Researcher: The target is a HEAT repeat domain-containing protein from an unclassified Spirochaetota bacterium, possibly just one domain of it. The site is mostly helical, with adjoining loops. The binder is a nanobody, numbered sequentially along its chain rather than by an antibody scheme.

Target sequence: MERNMKKFFIAIMSVMLMSTLLYSADKSAKQYIADLDPAKDEAVIVAAADWCGKEKEKGAISSLTALCTDSREAVRLHAVMALGYIGKEDAVDALNKRLLTDESAEVRYAAVLATVRIGSKKSLEAWKEAKEKENDPFIKDFLVKMEEKARGK

Starting nanobody: EVQLLESGGGLVQPGGSLRLSCAASGRTDGIWRMGWFRQAPGKGREFVATINLLGDNTYYGDSVKGRFTISRDNSKNTAYLQMNSLRAEDTAVYYCAAARFGIDDVYDPSEYNYWGQGTQVTVSS

A model of the two together, with the target as the first chain:
Amino acid sequence: MERNMKKFFIAIMSVMLMSTLLYSADKSAKQYIADLDPAKDEAVIVAAADWCGKEKEKGAISSLTALCTDSREAVRLHAVMALGYIGKEDAVDALNKRLLTDESAEVRYAAVLATVRIGSKKSLEAWKEAKEKENDPFIKDFLVKMEEKARGK
Amino acid sequence: EVQLLESGGGLVQPGGSLRLSCAASGRTDGIWRMGWFRQAPGKGREFVATINLLGDNTYYGDSVKGRFTISRDNSKNTAYLQMNSLRAEDTAVYYCAAARFGIDDVYDPSEYNYWGQGTQVTVSS
């Protein structure tokens, strides 16, 4: 009796732990994508963007792209970073616009890095234009080096 | 032209480790990405791992995630594949591959421009 109860509890705890891990993983992905909502607090959005980037969550691309034009610099920055880590060409037009036009040098640099990580030919024209108009000497130097490397020089 | 030379393959027991190296030579300044694919007898070429030129963005095949680690040393134009917890199903010829700028799908072997000759990895007791 006592030994059978211990085996029974161990089996139940094992099943509950397995179910919790699986449920938590599925709910976590859906919840993080749902948190990519501009109506939410900045910290919530940033944490969700970072998770989606690390996990390379392709289901987040559309929401992250919309967040690239959020009024909050930290939201734009982390959305841009996440899109670069996900690494899909679908994001490239939005990233090219950020590297050319964002008022924040941090966001412009993050967008350049994101386009380098993706490596789409669609960014060559954007890099050429950004090289001409970019005033930050570190960003400009990086664009020069990346454009040269992309053209096989 | 770019030449890729793999090394570090061999025979190892299950649970063991190997480290593969891929040295790139020739006109390497246009390499944007380096990766590893493998082919077991009677099977298609399977994606293993890939790393970008900055070394800061990596992708892994599902069957190797958590066991294999790709890295690179740009000063040596060399990519590495650390393979831990090896299993019999890891037995294959491992090919180094490199891609120029403009790759759309890092998992697709047709996107890679340069290939090594392959190195055999055999996991057997």
């Amino acid at each position: 009796m006592e030994r059978n109860m211990k085996k029974f509890f161990i089996a139940i705890m094992s099943v509950m732990l397995m179910s919790t891990l699986l449920y938590s993983a599925d709910k976590s992905a859906k919840q993080y994508i749902a948190d990519l909502d501009p109506a939410k607090d900045e910290a919530v959005i940033v944490a969700a963007a970072d998770w989606c980037g690390k996990e390379k969550e392709k289901g987040a691309i559309s929401s992250l792209t919309a967040l690239c034009t959020d009024s909050r610099e930290a939201v734009r920055l982390h959305a841009v970073m996440a899109l670069g880590y996900i690494g899909k060409e679908d994001a490239v037009d939005a990233l090219n616009k950020r590297l050319l036009t964002d008022e924040s040098a941090e966001v412009r640099y993050a967008a350049v890095l994101a386009t380098v990580r993706i490596g789409s030919k669609k960014s060559l024209e954007a890099w050429k234009e950004a090289k001409e108009k970019e005033n930050d000497p570190f960003i400009k130097d990086f664009l020069v080096k990346m454009e040269e490397k992309a053209r096989g020089k | 032209e770019v030449q890729l030379l793999e090394s570090g393959g061999g025979l190892v027991q299950p649970g063991g480790s190997l480290r593969l190296s891929c040295a790139a030579s020739g006109r390497t300044d246009g390499i944007w990405r380096m990766g590893w694919f493998r082919q077991a007898p009677g099977k298609g070429r399977e994606f293993v791992a890939t790393i970008n030129l900055l070394g800061d963005n990596t992708y892994y095949g599902d069957s190797v995630k958590g066991r294999f680690t790709i890295s690179r040393d740009n000063s040596k134009n060399t990519a590495y594949l650390q393979m831990n917890s090896l299993r019999a199903e890891d037995t294959a010829v491992y090919y180094c591959a490199a891609a120029r700028f403009g790759i759309d799908d890092v998992y697709d072997p047709s996107e890679y421009n340069y290939w090594g000759q392959g190195t055999q990895v055999t996991v057997s007791s």

Modeller: All structures and binding effects here are computational predictions, with no measurements behind them.

Researcher: Does the Leu54Trp mutant, in CDR2, hold onto the target as well as the starting design?

Modeller: No, it is predicted to hold on far less well. Leucine rests against target Val116, whereas with tryptophan no reliable binding arrangement emerges. The large ring may not fit. The starting design remains our baseline, the best so far.

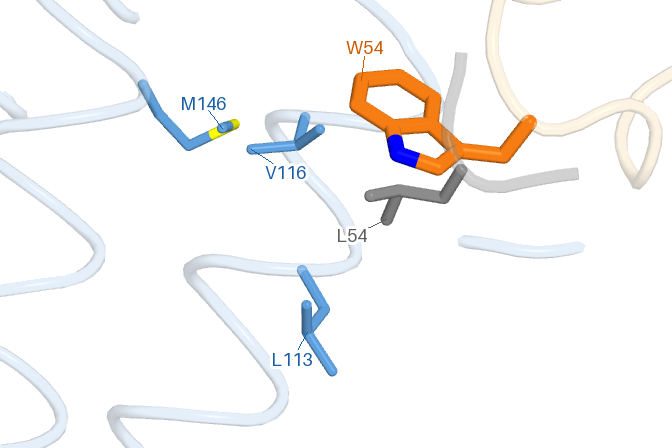
Leu54Trp near target Leu113, Val116 and Met146, with the old side chain gray, the new one orange and target residues blue. Here and below, any dashes link polar atoms that lie close in one sampled model; a bond that most other predictions lack is treated as absent in the text.

Researcher: I'd welcome your opinion on whether Asn52Gly, also in CDR2, pushes affinity up or down.

Modeller: Sharply up, in the prediction. Asparagine only grazes target Arg117, and glycine makes no lasting contact. The gains lie elsewhere: binder Leu54 now also meets target Leu113 and Arg117, and the backbone of binder Ile31 hydrogen-bonds to target Lys149. Removing the side chain may let the loops settle closer. This becomes the baseline.

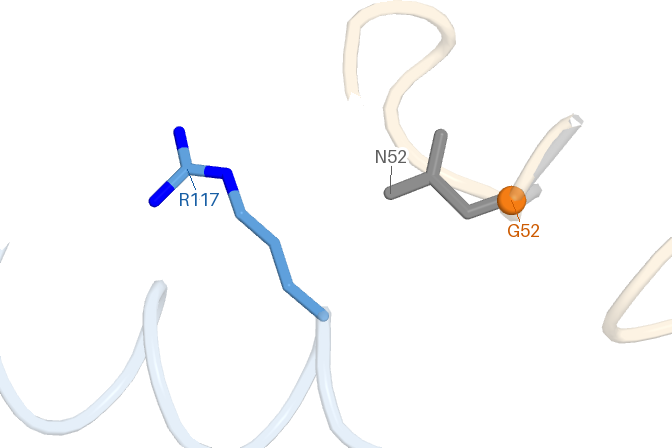
Asn52Gly with target Arg117.

Researcher: Does Gly30Ser, in CDR1, leave binding intact?

Modeller: Yes, predicted binding is essentially untouched. Glycine brushes target Lys149 and Gly152, and serine only Gly152. This peripheral spot seems to accept a small side chain without profiting, so the baseline keeps glycine.

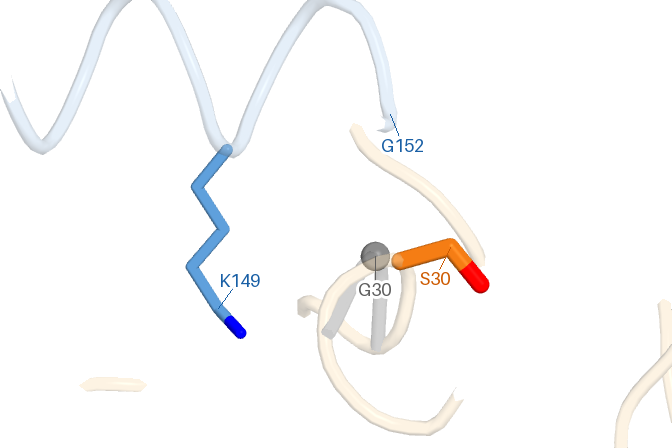
Gly30Ser beside target Lys149 and Gly152.

Researcher: What's the binding outcome of Asp56Trp, in CDR2?

Modeller: A large predicted reduction. The aspartate forms a salt bridge with target Arg117, and both touches and hydrogen-bonds to target Tyr85. Tryptophan brings bulk without the negative charge, and the mutant finds no dependable placement. Asp56 stays.

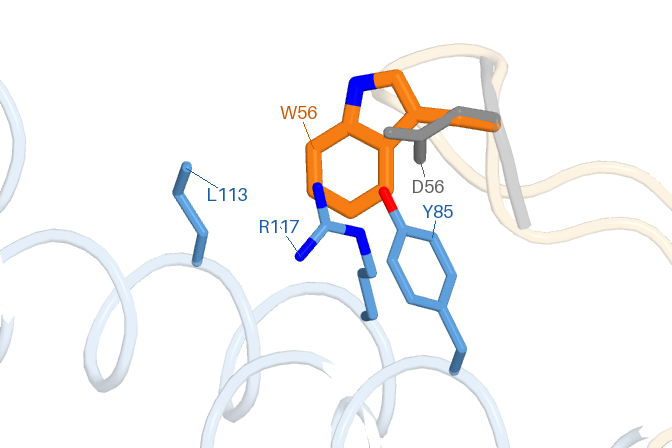
Asp56Trp laid onto the earlier design's pose, with target Tyr85, Leu113 and Arg117.

Researcher: Does the CDR2 double mutant Leu53Lys/Tyr59Asn hold on as well as the baseline?

Modeller: No, its computed grip is much weaker. Leu53 lies against target Met146 and Lys149; lysine keeps only the Lys149 contact, putting two positive charges together. Asparagine loses the contact Tyr59 makes with target Lys56. Backbone hydrogen bonds from binder Asp29 and Ile31 to Lys149 also vanish. Either replacement could be responsible, and neither is kept.

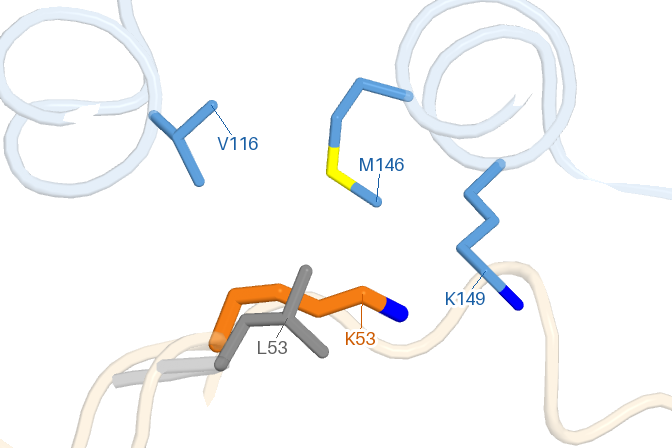
The Leu53Lys replacement near target Val116, Met146 and Lys149.

Researcher: Does Asp56Ile push affinity up or down?

Modeller: Far down, by prediction, with no trustworthy arrangement on the target. Isoleucine is much smaller than tryptophan, so the likelier shared problem is losing aspartate's polar pairing with target Arg117 and Tyr85. The baseline stands.

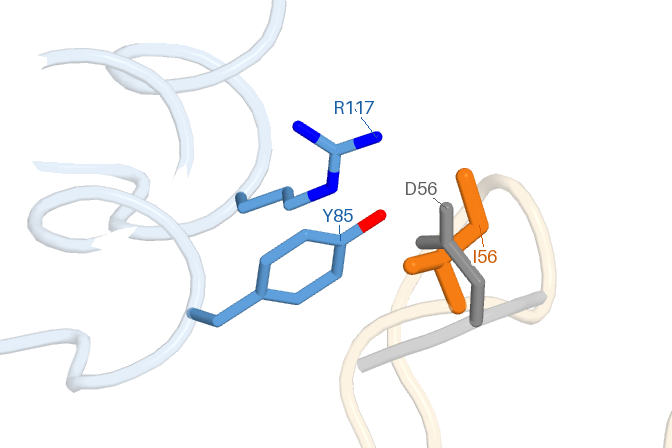
Asp56Ile superimposed on the earlier design's pose, with target Tyr85 and Arg117.

Researcher: Does Thr58Pro, in CDR2, leave binding intact?

Modeller: Yes, and it is predicted to improve it. Both residues merely skim target Lys56. Neighbouring binder Asn57, however, leaves target Arg117 to lie against Tyr85 and hydrogen-bond to its backbone, while binder Ile31 loses its bond to target Lys149. Proline restricts the backbone and may steady the loop, though these exchanges don't clearly explain the gain. Pro58 joins Gly52 in the baseline.

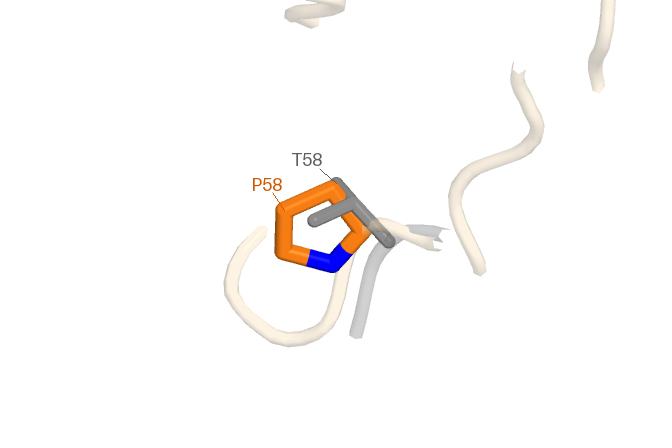
Thr58Pro, with no target residue close enough to draw.

Researcher: On this baseline, what's the binding outcome of Leu54Trp?

Modeller: Again a large predicted reduction. Leucine sits against target Leu113, Val116 and Arg117; tryptophan keeps Leu113 and Val116 but trades Arg117 for Phe142. Binder Tyr59 gains a hydrogen bond to the backbone of target Ile86, but binder Leu53 loses target Met146, and binder Asn57 loses its bond to Tyr85. The ring seems to displace its neighbours, so leucine stays.

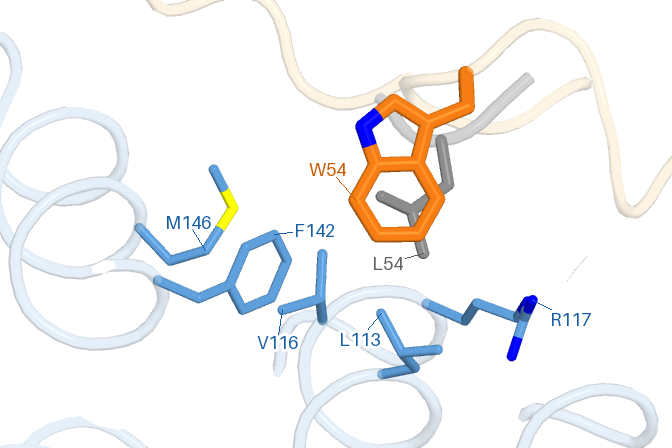
Leu54Trp among target Leu113, Val116, Arg117, Phe142 and Met146.

Researcher: Does the Gly102Thr mutant, in CDR3, still hold on as well?

Modeller: No, far less well in the prediction. Glycine makes a backbone-to-backbone hydrogen bond with target Gly119, which threonine hardly reaches. A branched side chain probably prevents that close approach or disfavors the loop shape it needs. The baseline keeps Gly102.

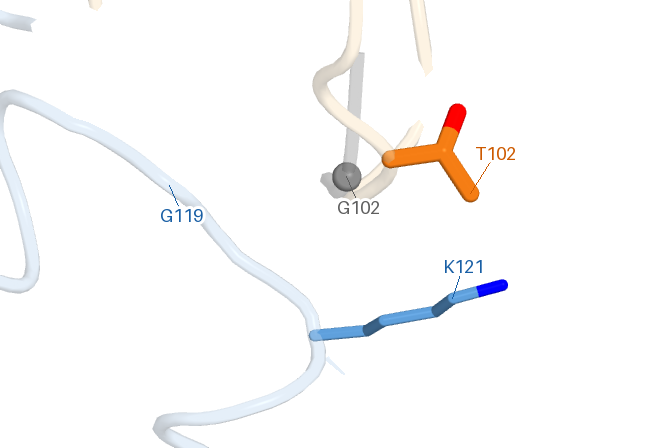
Gly102Thr near target Gly119 and Lys121.

Researcher: What's your opinion of Phe101Tyr next door: affinity up or down?

Modeller: Down, as modelled. Phenylalanine nestles among target Gly119, Ser120, Lys121, Leu124, Trp127 and Ala150. Tyrosine adds a hydrogen bond to the Ser120 backbone but loses Leu124. The new bond apparently cannot repay the lost hydrophobic contact and the cost of taking a hydroxyl out of water. Phe101 stays.

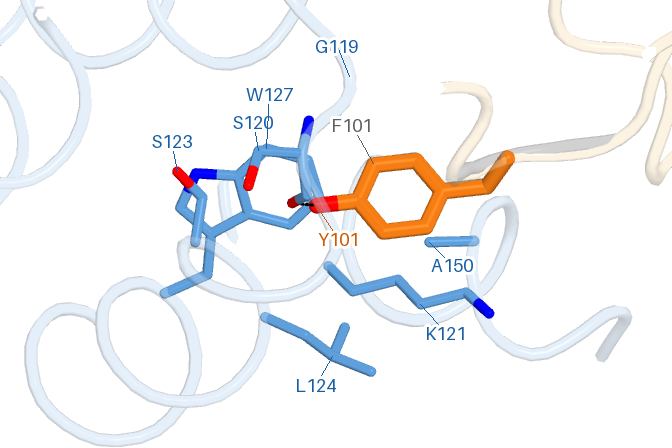
Phe101Tyr with target residues including Ser120, Leu124, Trp127 and Ala150.

Researcher: Does Asp56Val leave binding intact?

Modeller: No, it severely impairs predicted binding. Valine is near aspartate in size but cannot form the salt bridge to target Arg117, and no convincing complex results. That points further toward charge rather than bulk, and the baseline is unchanged.

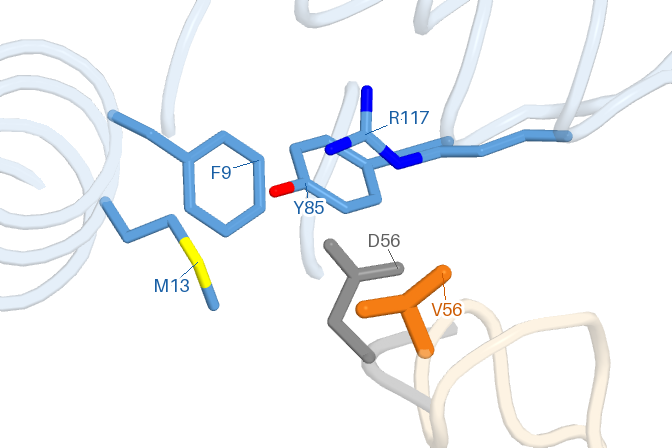
Asp56Val overlaid on the earlier design's pose, with target residues including Tyr85 and Arg117.

Researcher: What's the binding outcome of Arg33Trp/Leu53Ile, in CDR1 and CDR2?

Modeller: A predicted improvement. Arg33 grazes target Arg117, and tryptophan lightly touches both Arg117 and Ile118. Isoleucine keeps Leu53's contact with target Lys149 but gives up Met146, while binder Asp29 gains a salt bridge to Lys149. Removing a positive charge near Arg117 may help, but neither replacement can be credited alone. Both enter the baseline.

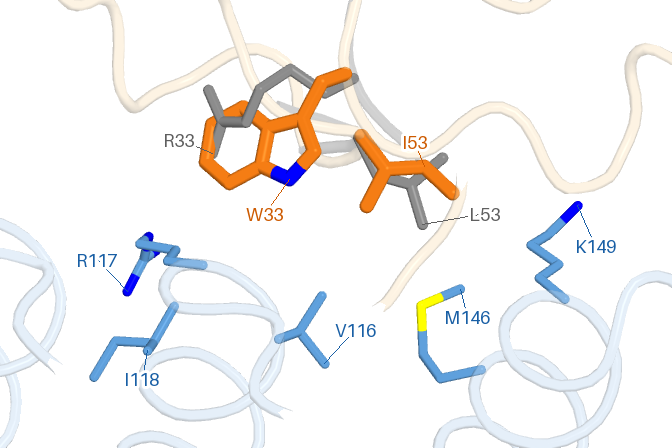
Arg33Trp/Leu53Ile with target Val116, Arg117, Ile118, Met146 and Lys149.

Researcher: Does the Ile103Val mutant, in CDR3, hold on as well as before?

Modeller: Yes, about as well, by prediction. Isoleucine brushes target Gly119, and valine brushes Ile118 and Gly119. Such glancing contacts probably contribute little. The baseline retains isoleucine.

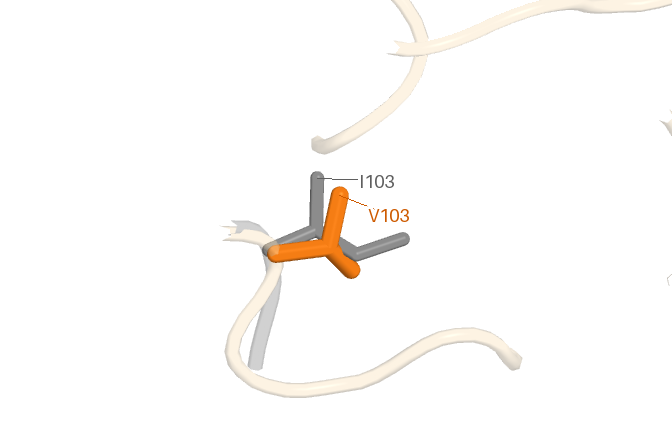
Ile103Val, with no target residue near enough to show.

Researcher: Does Arg100Gly, also in CDR3, push affinity up or down?

Modeller: Neither direction, the prediction suggests. Arginine only skims target Gly152, and glycine has no persistent contact. Binder Asp56 gains packing against target Arg117, while Asp29 loses its salt bridge to target Lys149, changes that may offset each other. Arg100 stays.

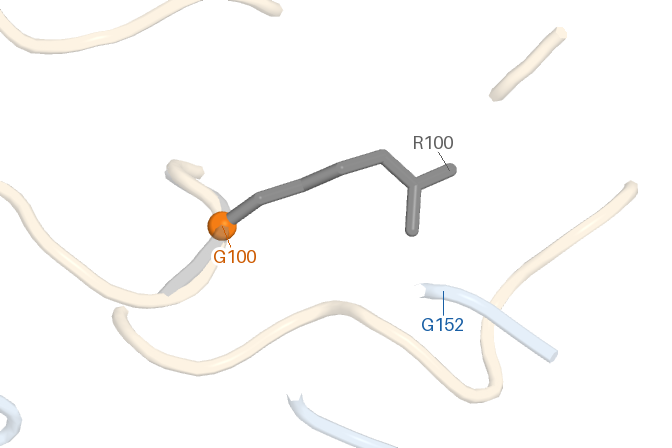
Arg100Gly near target Gly152.

Researcher: Does Leu54Tyr leave binding intact?

Modeller: No, it greatly impairs computed binding. Tyrosine keeps target Leu113, reaches Phe142 and hydrogen-bonds to Tyr109, but abandons leucine's contacts with Val116 and Arg117. Like tryptophan, it seems too long to sit where leucine does, and it is not kept.

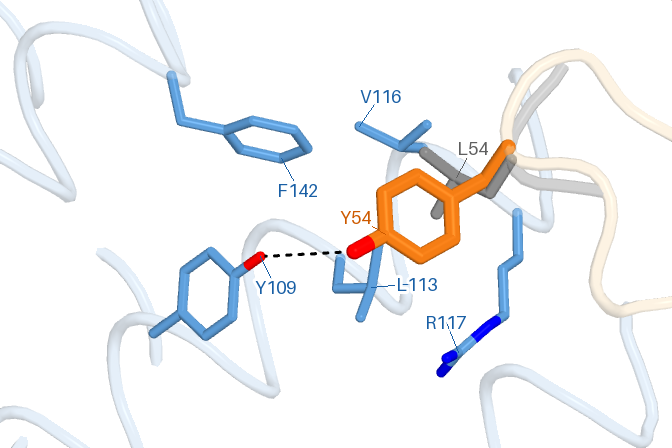
Leu54Tyr among target Tyr109, Leu113, Val116, Arg117 and Phe142.

Researcher: Which design comes out best?

Modeller: The one carrying Arg33Trp/Asn52Gly/Leu53Ile/Thr58Pro. It is predicted to bind far better than the start, with a confidently modelled interface.

Its sequence: EVQLLESGGGLVQPGGSLRLSCAASGRTDGIWWMGWFRQAPGKGREFVATIGILGDNPYYGDSVKGRFTISRDNSKNTAYLQMNSLRAEDTAVYYCAAARFGIDDVYDPSEYNYWGQGTQVTVSS

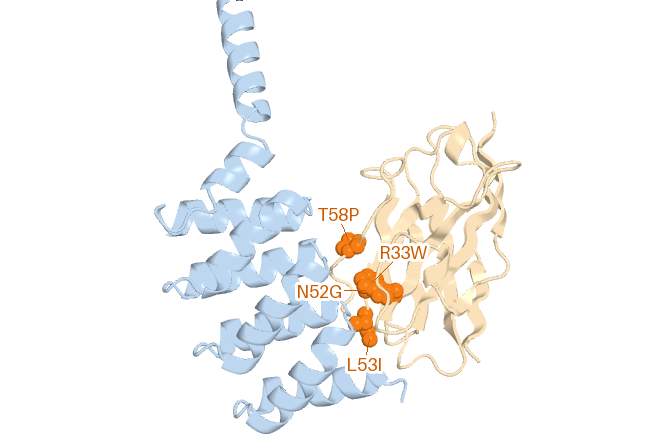
The final complex, with the target pale blue, the binder pale orange and side chains that differ from the start as orange spheres.

Researcher: So what does this target want from a binder?

Modeller: The predictions favor a snug hydrophobic centre flanked by complementary charges. Binder Leu54 suits target Leu113, Val116 and Arg117, Phe101 suits the patch around target Leu124 and Trp127, and Gly102 allows the backbone bond to target Gly119. Binder Trp32, never varied, also covers target Val116, Trp127 and Met146. Acidic binder Asp56 pairs with target Arg117, and Asp29 with Lys149, though that bridge seems less critical.

Around these, the predictions favor glycine at binder position 52, proline at 58, and Trp33 together with Ile53, while the changes at 30, 100 and 103 make little difference. They argue against aromatic rings at 54, hydrophobic replacements at 56, an added hydroxyl at 101, threonine at 102, and Lys53 combined with Asn59.